Minibinder variants against the glycine cleavage system H protein of Mycoplasmatota

Target sequence: MKKIDNFLIIEKNGDIYTIYPSAELQDDIGTTGFLQYQKDKKHLKKGDLVLTIEASKAVLYVRTPISGTIIEINENAIKKPDLINSHLDNENWIVKLKDVNFEEFDILEDY

Starting binder: SEEEADADFLRRFKEYVKKNFPTPEALTEFAKDEDTVIEAISKEFGISEEEAEEVFNKNMDEIQDIFREYLLELRAQ

Folding the sequences together gives this model.
């Protein structure tokens, strides 16, 4: 089940939610040169900053559209930021969450 | 009103950014570290860092738009 909000794709697989950049977001920002994940924050509230992206066309503040607990960040993208521009979802993903507020997810626009 | 205060903040912040970051490199180096941006808001507007963080979080989308618009202007020169 996939949702979209503010150019981010949110995919629910069982109890795990993954946030991805949309193709439009990838095109809008250009080639990614630098990533910085929010440090020392495990529990996110809707609207919290997750990641700052410096790309050739923009600096993007990626905010989570849903509340949840971070279980994984894309460590490979930290080492190789242009993975955010990949067309492969196993490369371009941003964050995986658990304990998500389903009502916040359910109201998002269907993708 | 709160809407008038936010608009005044955004106008003044845009002026501050254009005055202090005259190149794409200076702008992106400033913008990519949110703690640096929050500290600048605190100092320029004479408010605590806690208040500046609240202002930043409330206006994050608009601040991002200011950086994007100005970055495009700088690269068009």

All structures here are computer models, and the effects on binding are predicted from them rather than measured.

1. Problem: The binder's A31 rests against target V59 and hydrogen-bonds through its backbone to target Y61, while its E34 lies on target L49. What do A31L and E34S do together? Solution: Predicted affinity is far lower, and the variant has no reliable docking position. Leucine may crowd a close approach, or serine may be too short, but the pair does not separate these possibilities. The starting design remains the incumbent, the best so far.

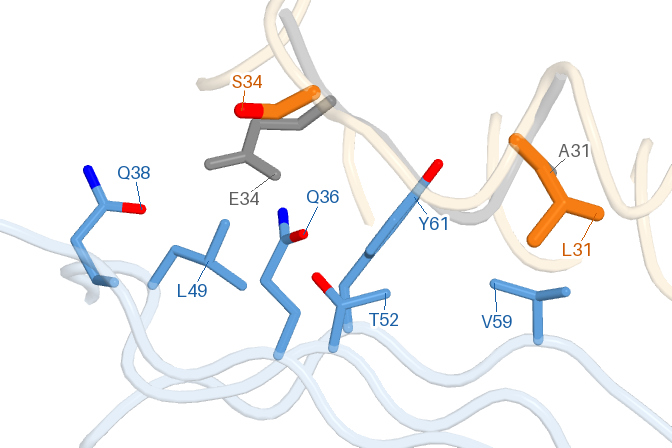
A31L and E34S overlaid on the starting pose near target L49, V59 and Y61, with old side chains gray, new ones orange and target residues blue. Here and below, any dashes link polar atoms that lie close in one sampled model; the discussion ignores those that don't recur across predictions.

2. Problem: How does E34W alone fare, putting tryptophan where glutamate meets target L49? Solution: It is predicted to diminish binding sharply. With no dependable model of the complex, we can only suspect that the broad double ring fits poorly.

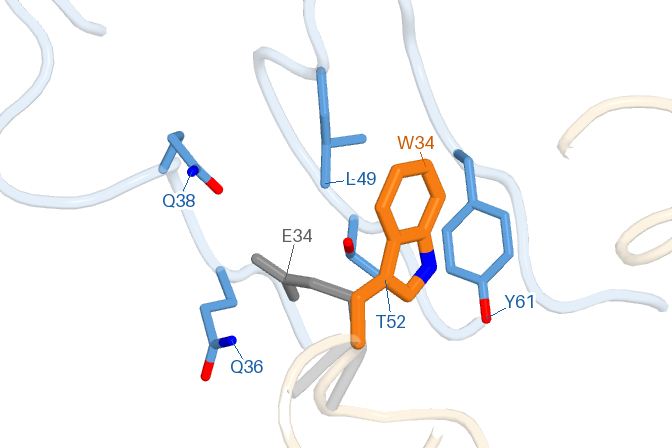
E34W overlaid on the starting pose, beside target Q36, Q38 and L49.

3. Problem: Binder M60, in helix 4, touches target L49, Y61 and R63, sharing L49 with binder E34. What follows from E34D plus M60R? Solution: Predicted affinity is again much lower, and placement is uncertain. Arginine could be repelled by target R63, though either mutation might be responsible.

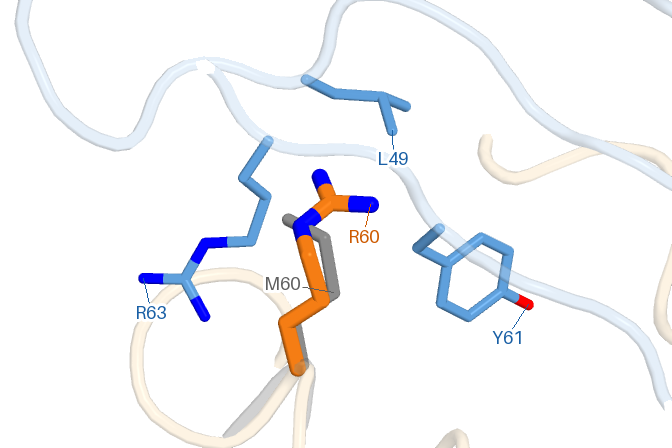
M60R overlaid on the starting pose, with target L49, Y61 and R63.

4. Problem: Binder Q64 lies against target L60 and Y61 and hydrogen-bonds to the latter's backbone. What does Q64W do? Solution: The mutation is predicted to diminish binding greatly, leaving no trustworthy arrangement. Tryptophan is probably too bulky to approach the target strand as an amide does.

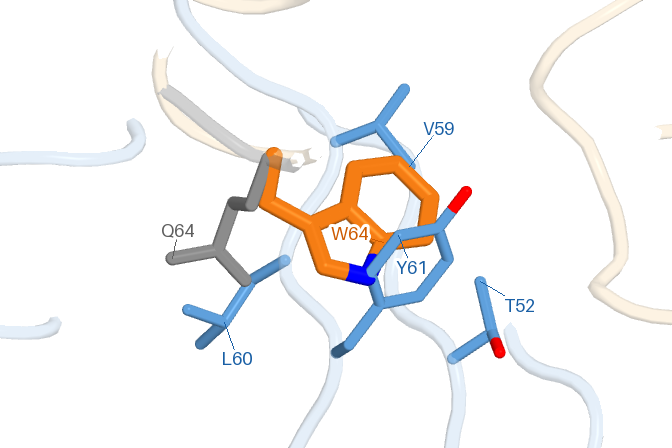
Q64W overlaid on the starting pose, along target V59, L60 and Y61.

5. Problem: Binder L71 only grazes target S56, K57 and A58. What happens with L71Y? Solution: Computed affinity is far lower, with no convincing bound position. The light original contacts do not explain so large an effect.

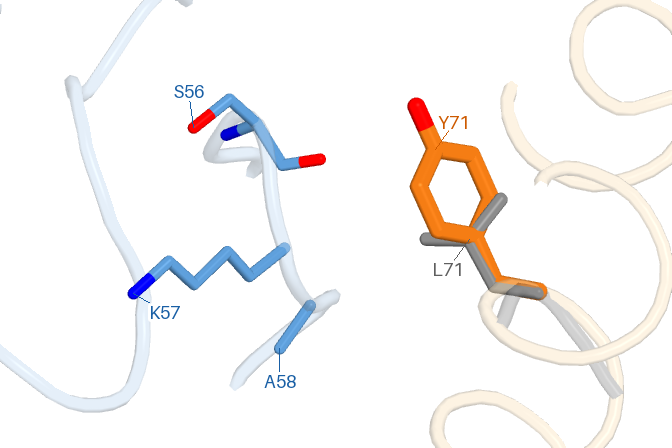
L71Y overlaid on the starting pose, near target S56, K57 and A58.

6. Problem: E34D keeps the charge but shortens the side chain touching target L49. How does it fare alone? Solution: Predicted affinity is much lower, and the docking is unresolved. Charge is evidently not enough, and reach may matter. Since E34D suffices for a large drop, variant 3 cannot be pinned on M60R.

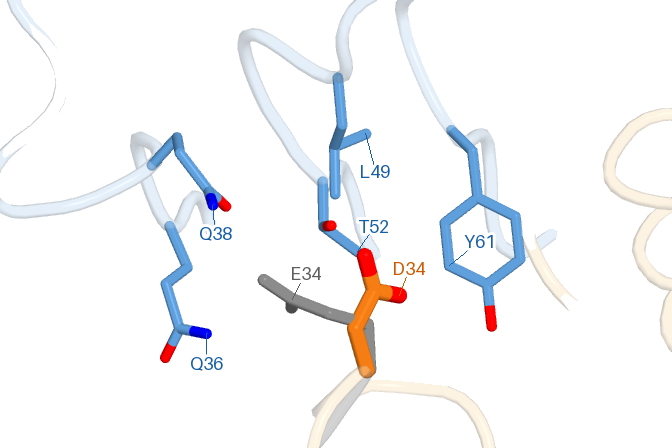
E34D overlaid on the starting pose, facing target Q36, Q38 and L49.

7. Problem: Q64N shortens the side chain that meets target L60 and Y61. Which way does binding move? Solution: The mutation is predicted to boost binding, and this variant becomes the incumbent. Asparagine preserves the packing and the hydrogen bond to the Y61 backbone, while binder I63 now reaches target Y61, perhaps because the helix settles closer.

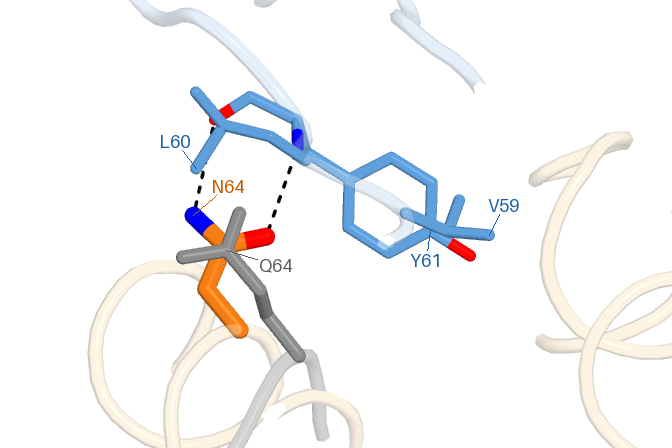
Q64N beside target V59, L60 and Y61.

8. Problem: In this incumbent, K32 only brushes target T52, E54 and V59, while M60 sits against target L49, Y61 and R63. What comes of K32R with M60F? Solution: Together they are predicted to diminish binding severely, and no credible complex emerges. A rigid ring may fit worse than flexible methionine, but neither mutation is isolated.

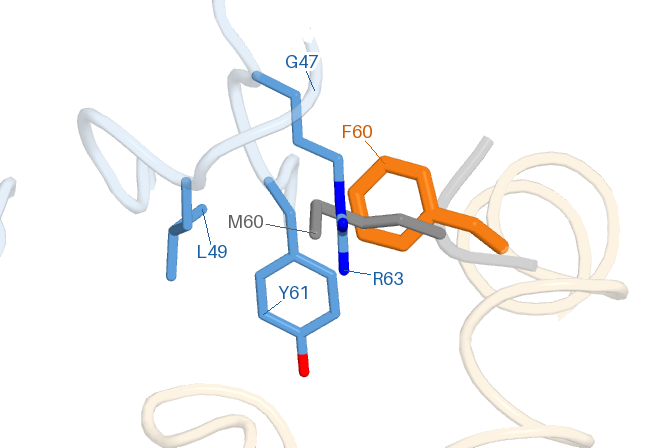
M60F among target L49, Y61 and R63.

9. Problem: Suppose K32R is paired with E34Y, replacing the lightly engaged lysine and the glutamate on target L49. What then? Solution: Predicted affinity is higher, and both mutations join Q64N in the incumbent. R32 lies against target F34 and forms a salt bridge with target E54. Binder Y34 covers target Q38 and L49, and both its backbone and binder D33 hydrogen-bond to target Q36. Arginine's reach and tyrosine's broad face may both contribute. The result also casts suspicion on M60F in variant 8.

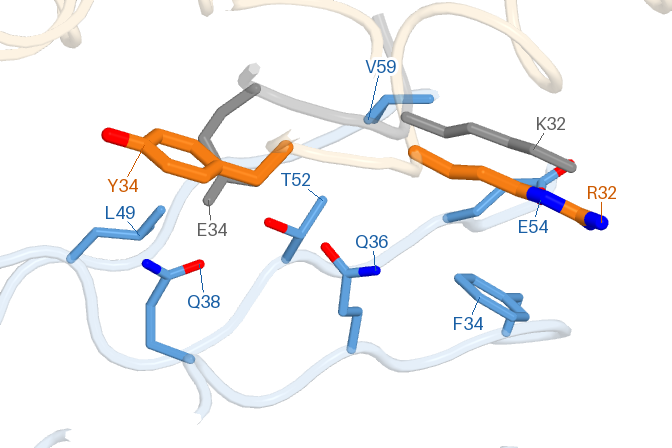
K32R and E34Y with target F34, Q36, Q38, L49 and E54.

10. Problem: Binder T28 hydrogen-bonds to target E54 and touches target V59, while binder D61 pairs with target R63. What is the effect of T28M and D61V? Solution: Modelled affinity is far lower, and the binder cannot be placed with confidence. Neither nonpolar replacement can reproduce the original polar interaction, so either loss could matter.

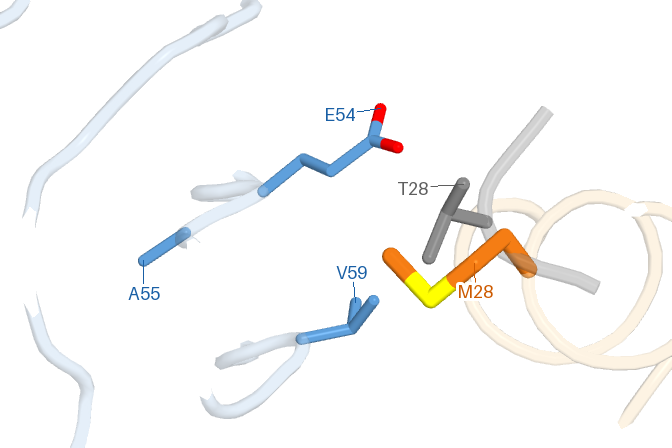
T28M near target E54, A55 and V59.

11. Problem: D33, in a binder loop, hydrogen-bonds to target Q36. What does reversing its charge with D33K do? Solution: It is predicted to diminish binding. Lysine merely skims target F34 and Q36, probably because it cannot accept a hydrogen bond as aspartate does.

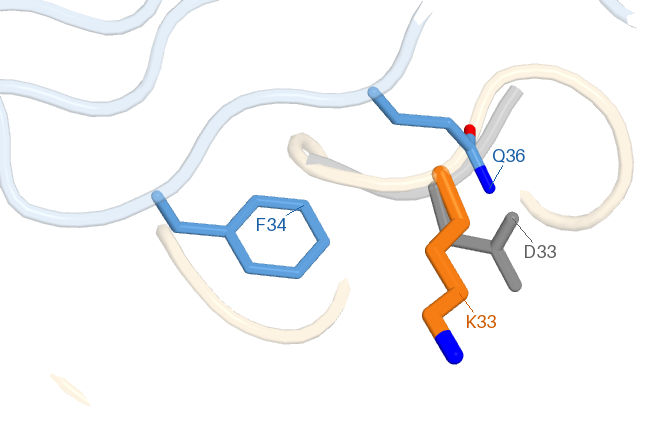
D33K beside target F34 and Q36.

12. Problem: Binder D61 forms a salt bridge with target R63. How does D61P compare? Solution: Predicted affinity is lower. Proline touches R63 without pairing charges, binder T28 and R32 lose their packing against target E54, and binder D33 loses its bond to target Q36. Besides removing the bridge, proline may distort helix 4.

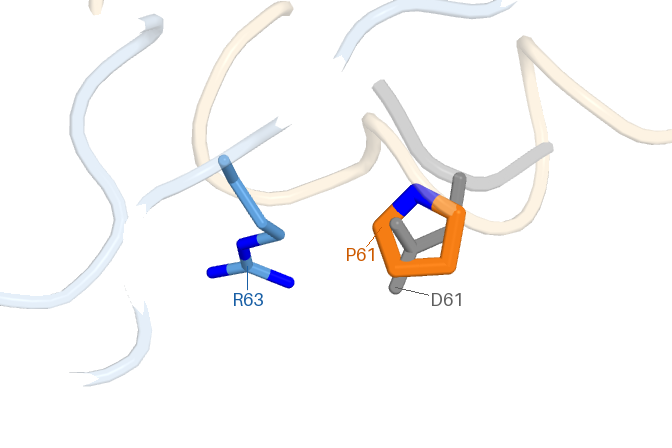
D61P opposite target R63.

13. Problem: Binder R32 leans on target F34 and pairs with target E54. What happens with R32S? Solution: Serine is predicted to diminish binding. It scarcely reaches the target, and binder T28, D33 and L71 lose contacts with target V59, Q36 and A58, respectively. A long, positive side chain seems to steady the wider interface.

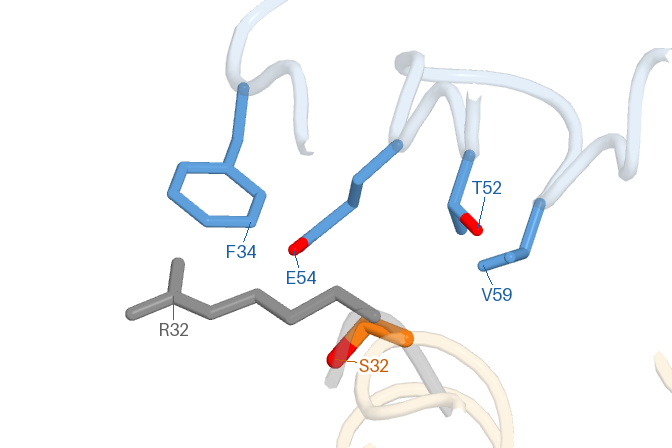
R32S with target F34, T52, E54 and V59.

14. Problem: Binder N64 contacts target L60 and Y61 and bonds to the Y61 backbone. What does N64Q, a return to glutamine, do now? Solution: It is predicted to boost binding greatly, giving a new incumbent. Glutamine makes the same contacts, while binder I63 and L71 lose their packing on target Y61 and A58. These changes do not explain the gain. Given variant 7, the preferred length apparently depends on the residues at binder positions 32 and 34.

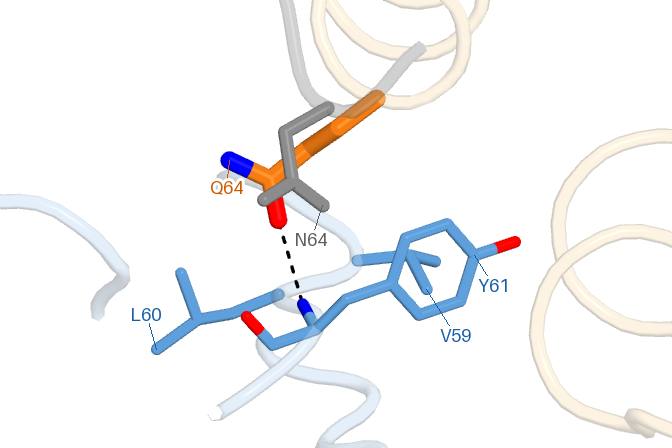
N64Q along target V59, L60 and Y61.

15. Problem: The incumbent's R68 forms a salt bridge with target D28, and its L71 hardly meets target K57 and A58. What do R68A and L71F yield? Solution: Expected affinity is lower. F71 settles against K57, but A68 has no lasting contact, and binder D33 releases target Q36. The lost bridge may outweigh the added packing, though the mutations are not tested separately.

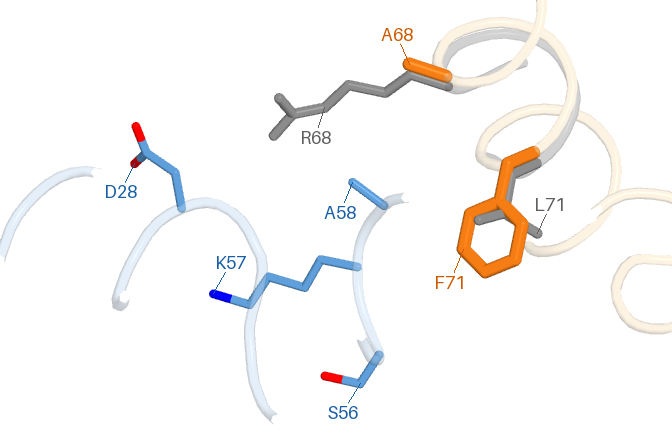
R68A and L71F near target D28, K57 and A58.

16. Problem: Binder Y34 spans target Q38 and L49, with its backbone bonded to target Q36. How does Y34I fare? Solution: The variant has lower predicted affinity. Isoleucine touches target L49 and Y61 but gives up Q38, and the bonds from binder positions 33 and 34 to Q36 disappear. Tyrosine's longer reach probably holds this segment in place.

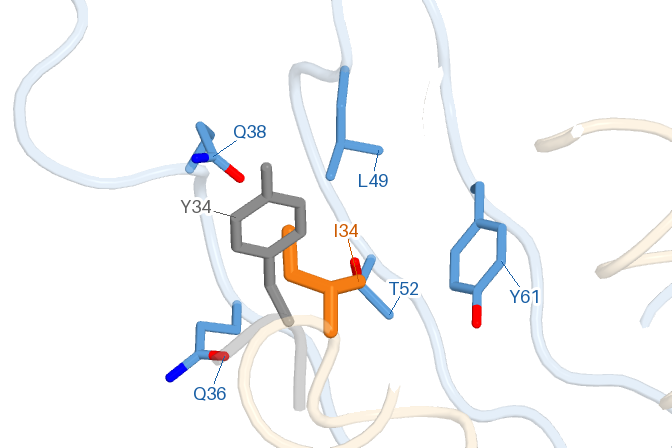
Y34I among target Q36, Q38, L49 and Y61.

17. Problem: Binder R32 engages target F34 and E54, and binder M60 rests on target L49, Y61 and R63. What results from R32I with M60E? Solution: The pair is predicted to diminish binding steeply. I32 contacts target F34 and T52 through E54 without a salt bridge, while E60 pairs with R63 but leaves L49 and Y61. Binder Y34, N57 and R75 gain contacts, yet binder T28 and D33 lose their hydrogen bonds. The new salt bridges apparently cannot repay what this rearrangement costs, and either mutation may be at fault.

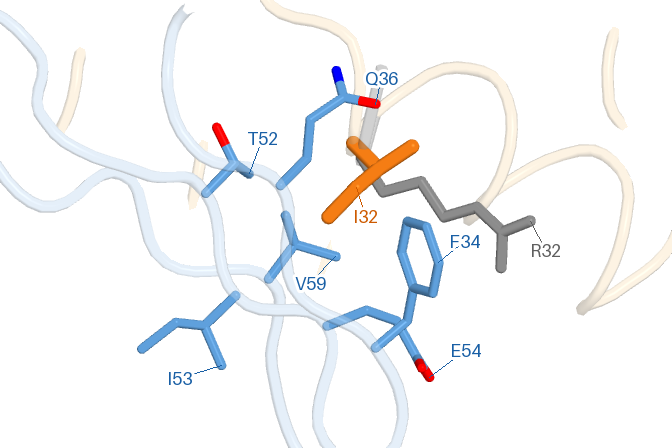
R32I facing target F34, T52, I53 and E54.

18. Problem: Binder F67 sits against target Y61. What does the larger ring of F67W bring? Solution: Predicted affinity is lower. Tryptophan adds contact with target V59 and a hydrogen bond to Y61, but binder T28 leaves V59, and binder A31 and D33 lose their bonds to target Y61 and Q36. The extra bulk may displace helix 2.

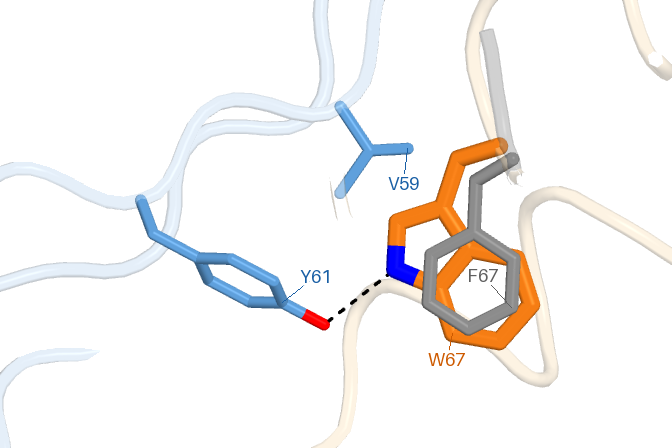
F67W against target V59 and Y61.

The best design overall is variant 14, which differs from the start only by K32R and E34Y and has far higher predicted affinity.

Its sequence: SEEEADADFLRRFKEYVKKNFPTPEALTEFARDYDTVIEAISKEFGISEEEAEEVFNKNMDEIQDIFREYLLELRAQ

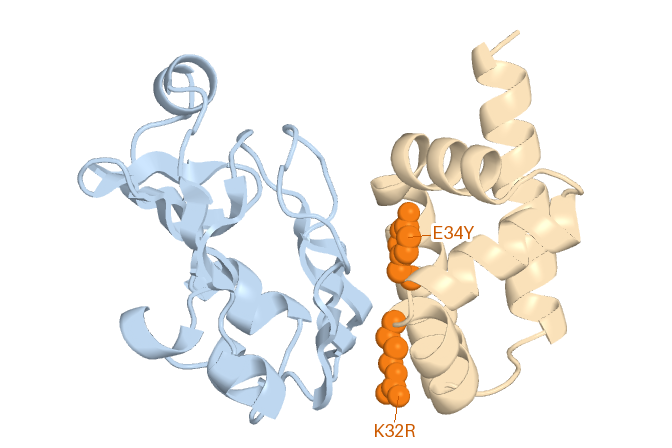
The final complex, with the target pale blue, the binder pale orange and the K32R and E34Y side chains as orange spheres.

The predictions favor a binder that covers target L49, V59 and Y61 with closely fitted nonpolar side chains: small A31, flexible M60 and aromatic F56 and F67. Beside these, they favor a long cation at binder position 32 for target F34 and E54, tyrosine at 34 for target Q38 and L49, and an amide at 64 for the target Y61 backbone, preferably glutamine once R32 and Y34 are present. Binder T28, D33, D61 and R68 supply polar partners for target E54, Q36, R63 and D28, respectively.

They disfavor shortening binder positions 32 or 34, tryptophan at 34, 64 or 67, tyrosine at 71, lysine at 33 and proline at 61. Added contacts tend not to raise predicted affinity when they come at the expense of existing hydrogen bonds and salt bridges.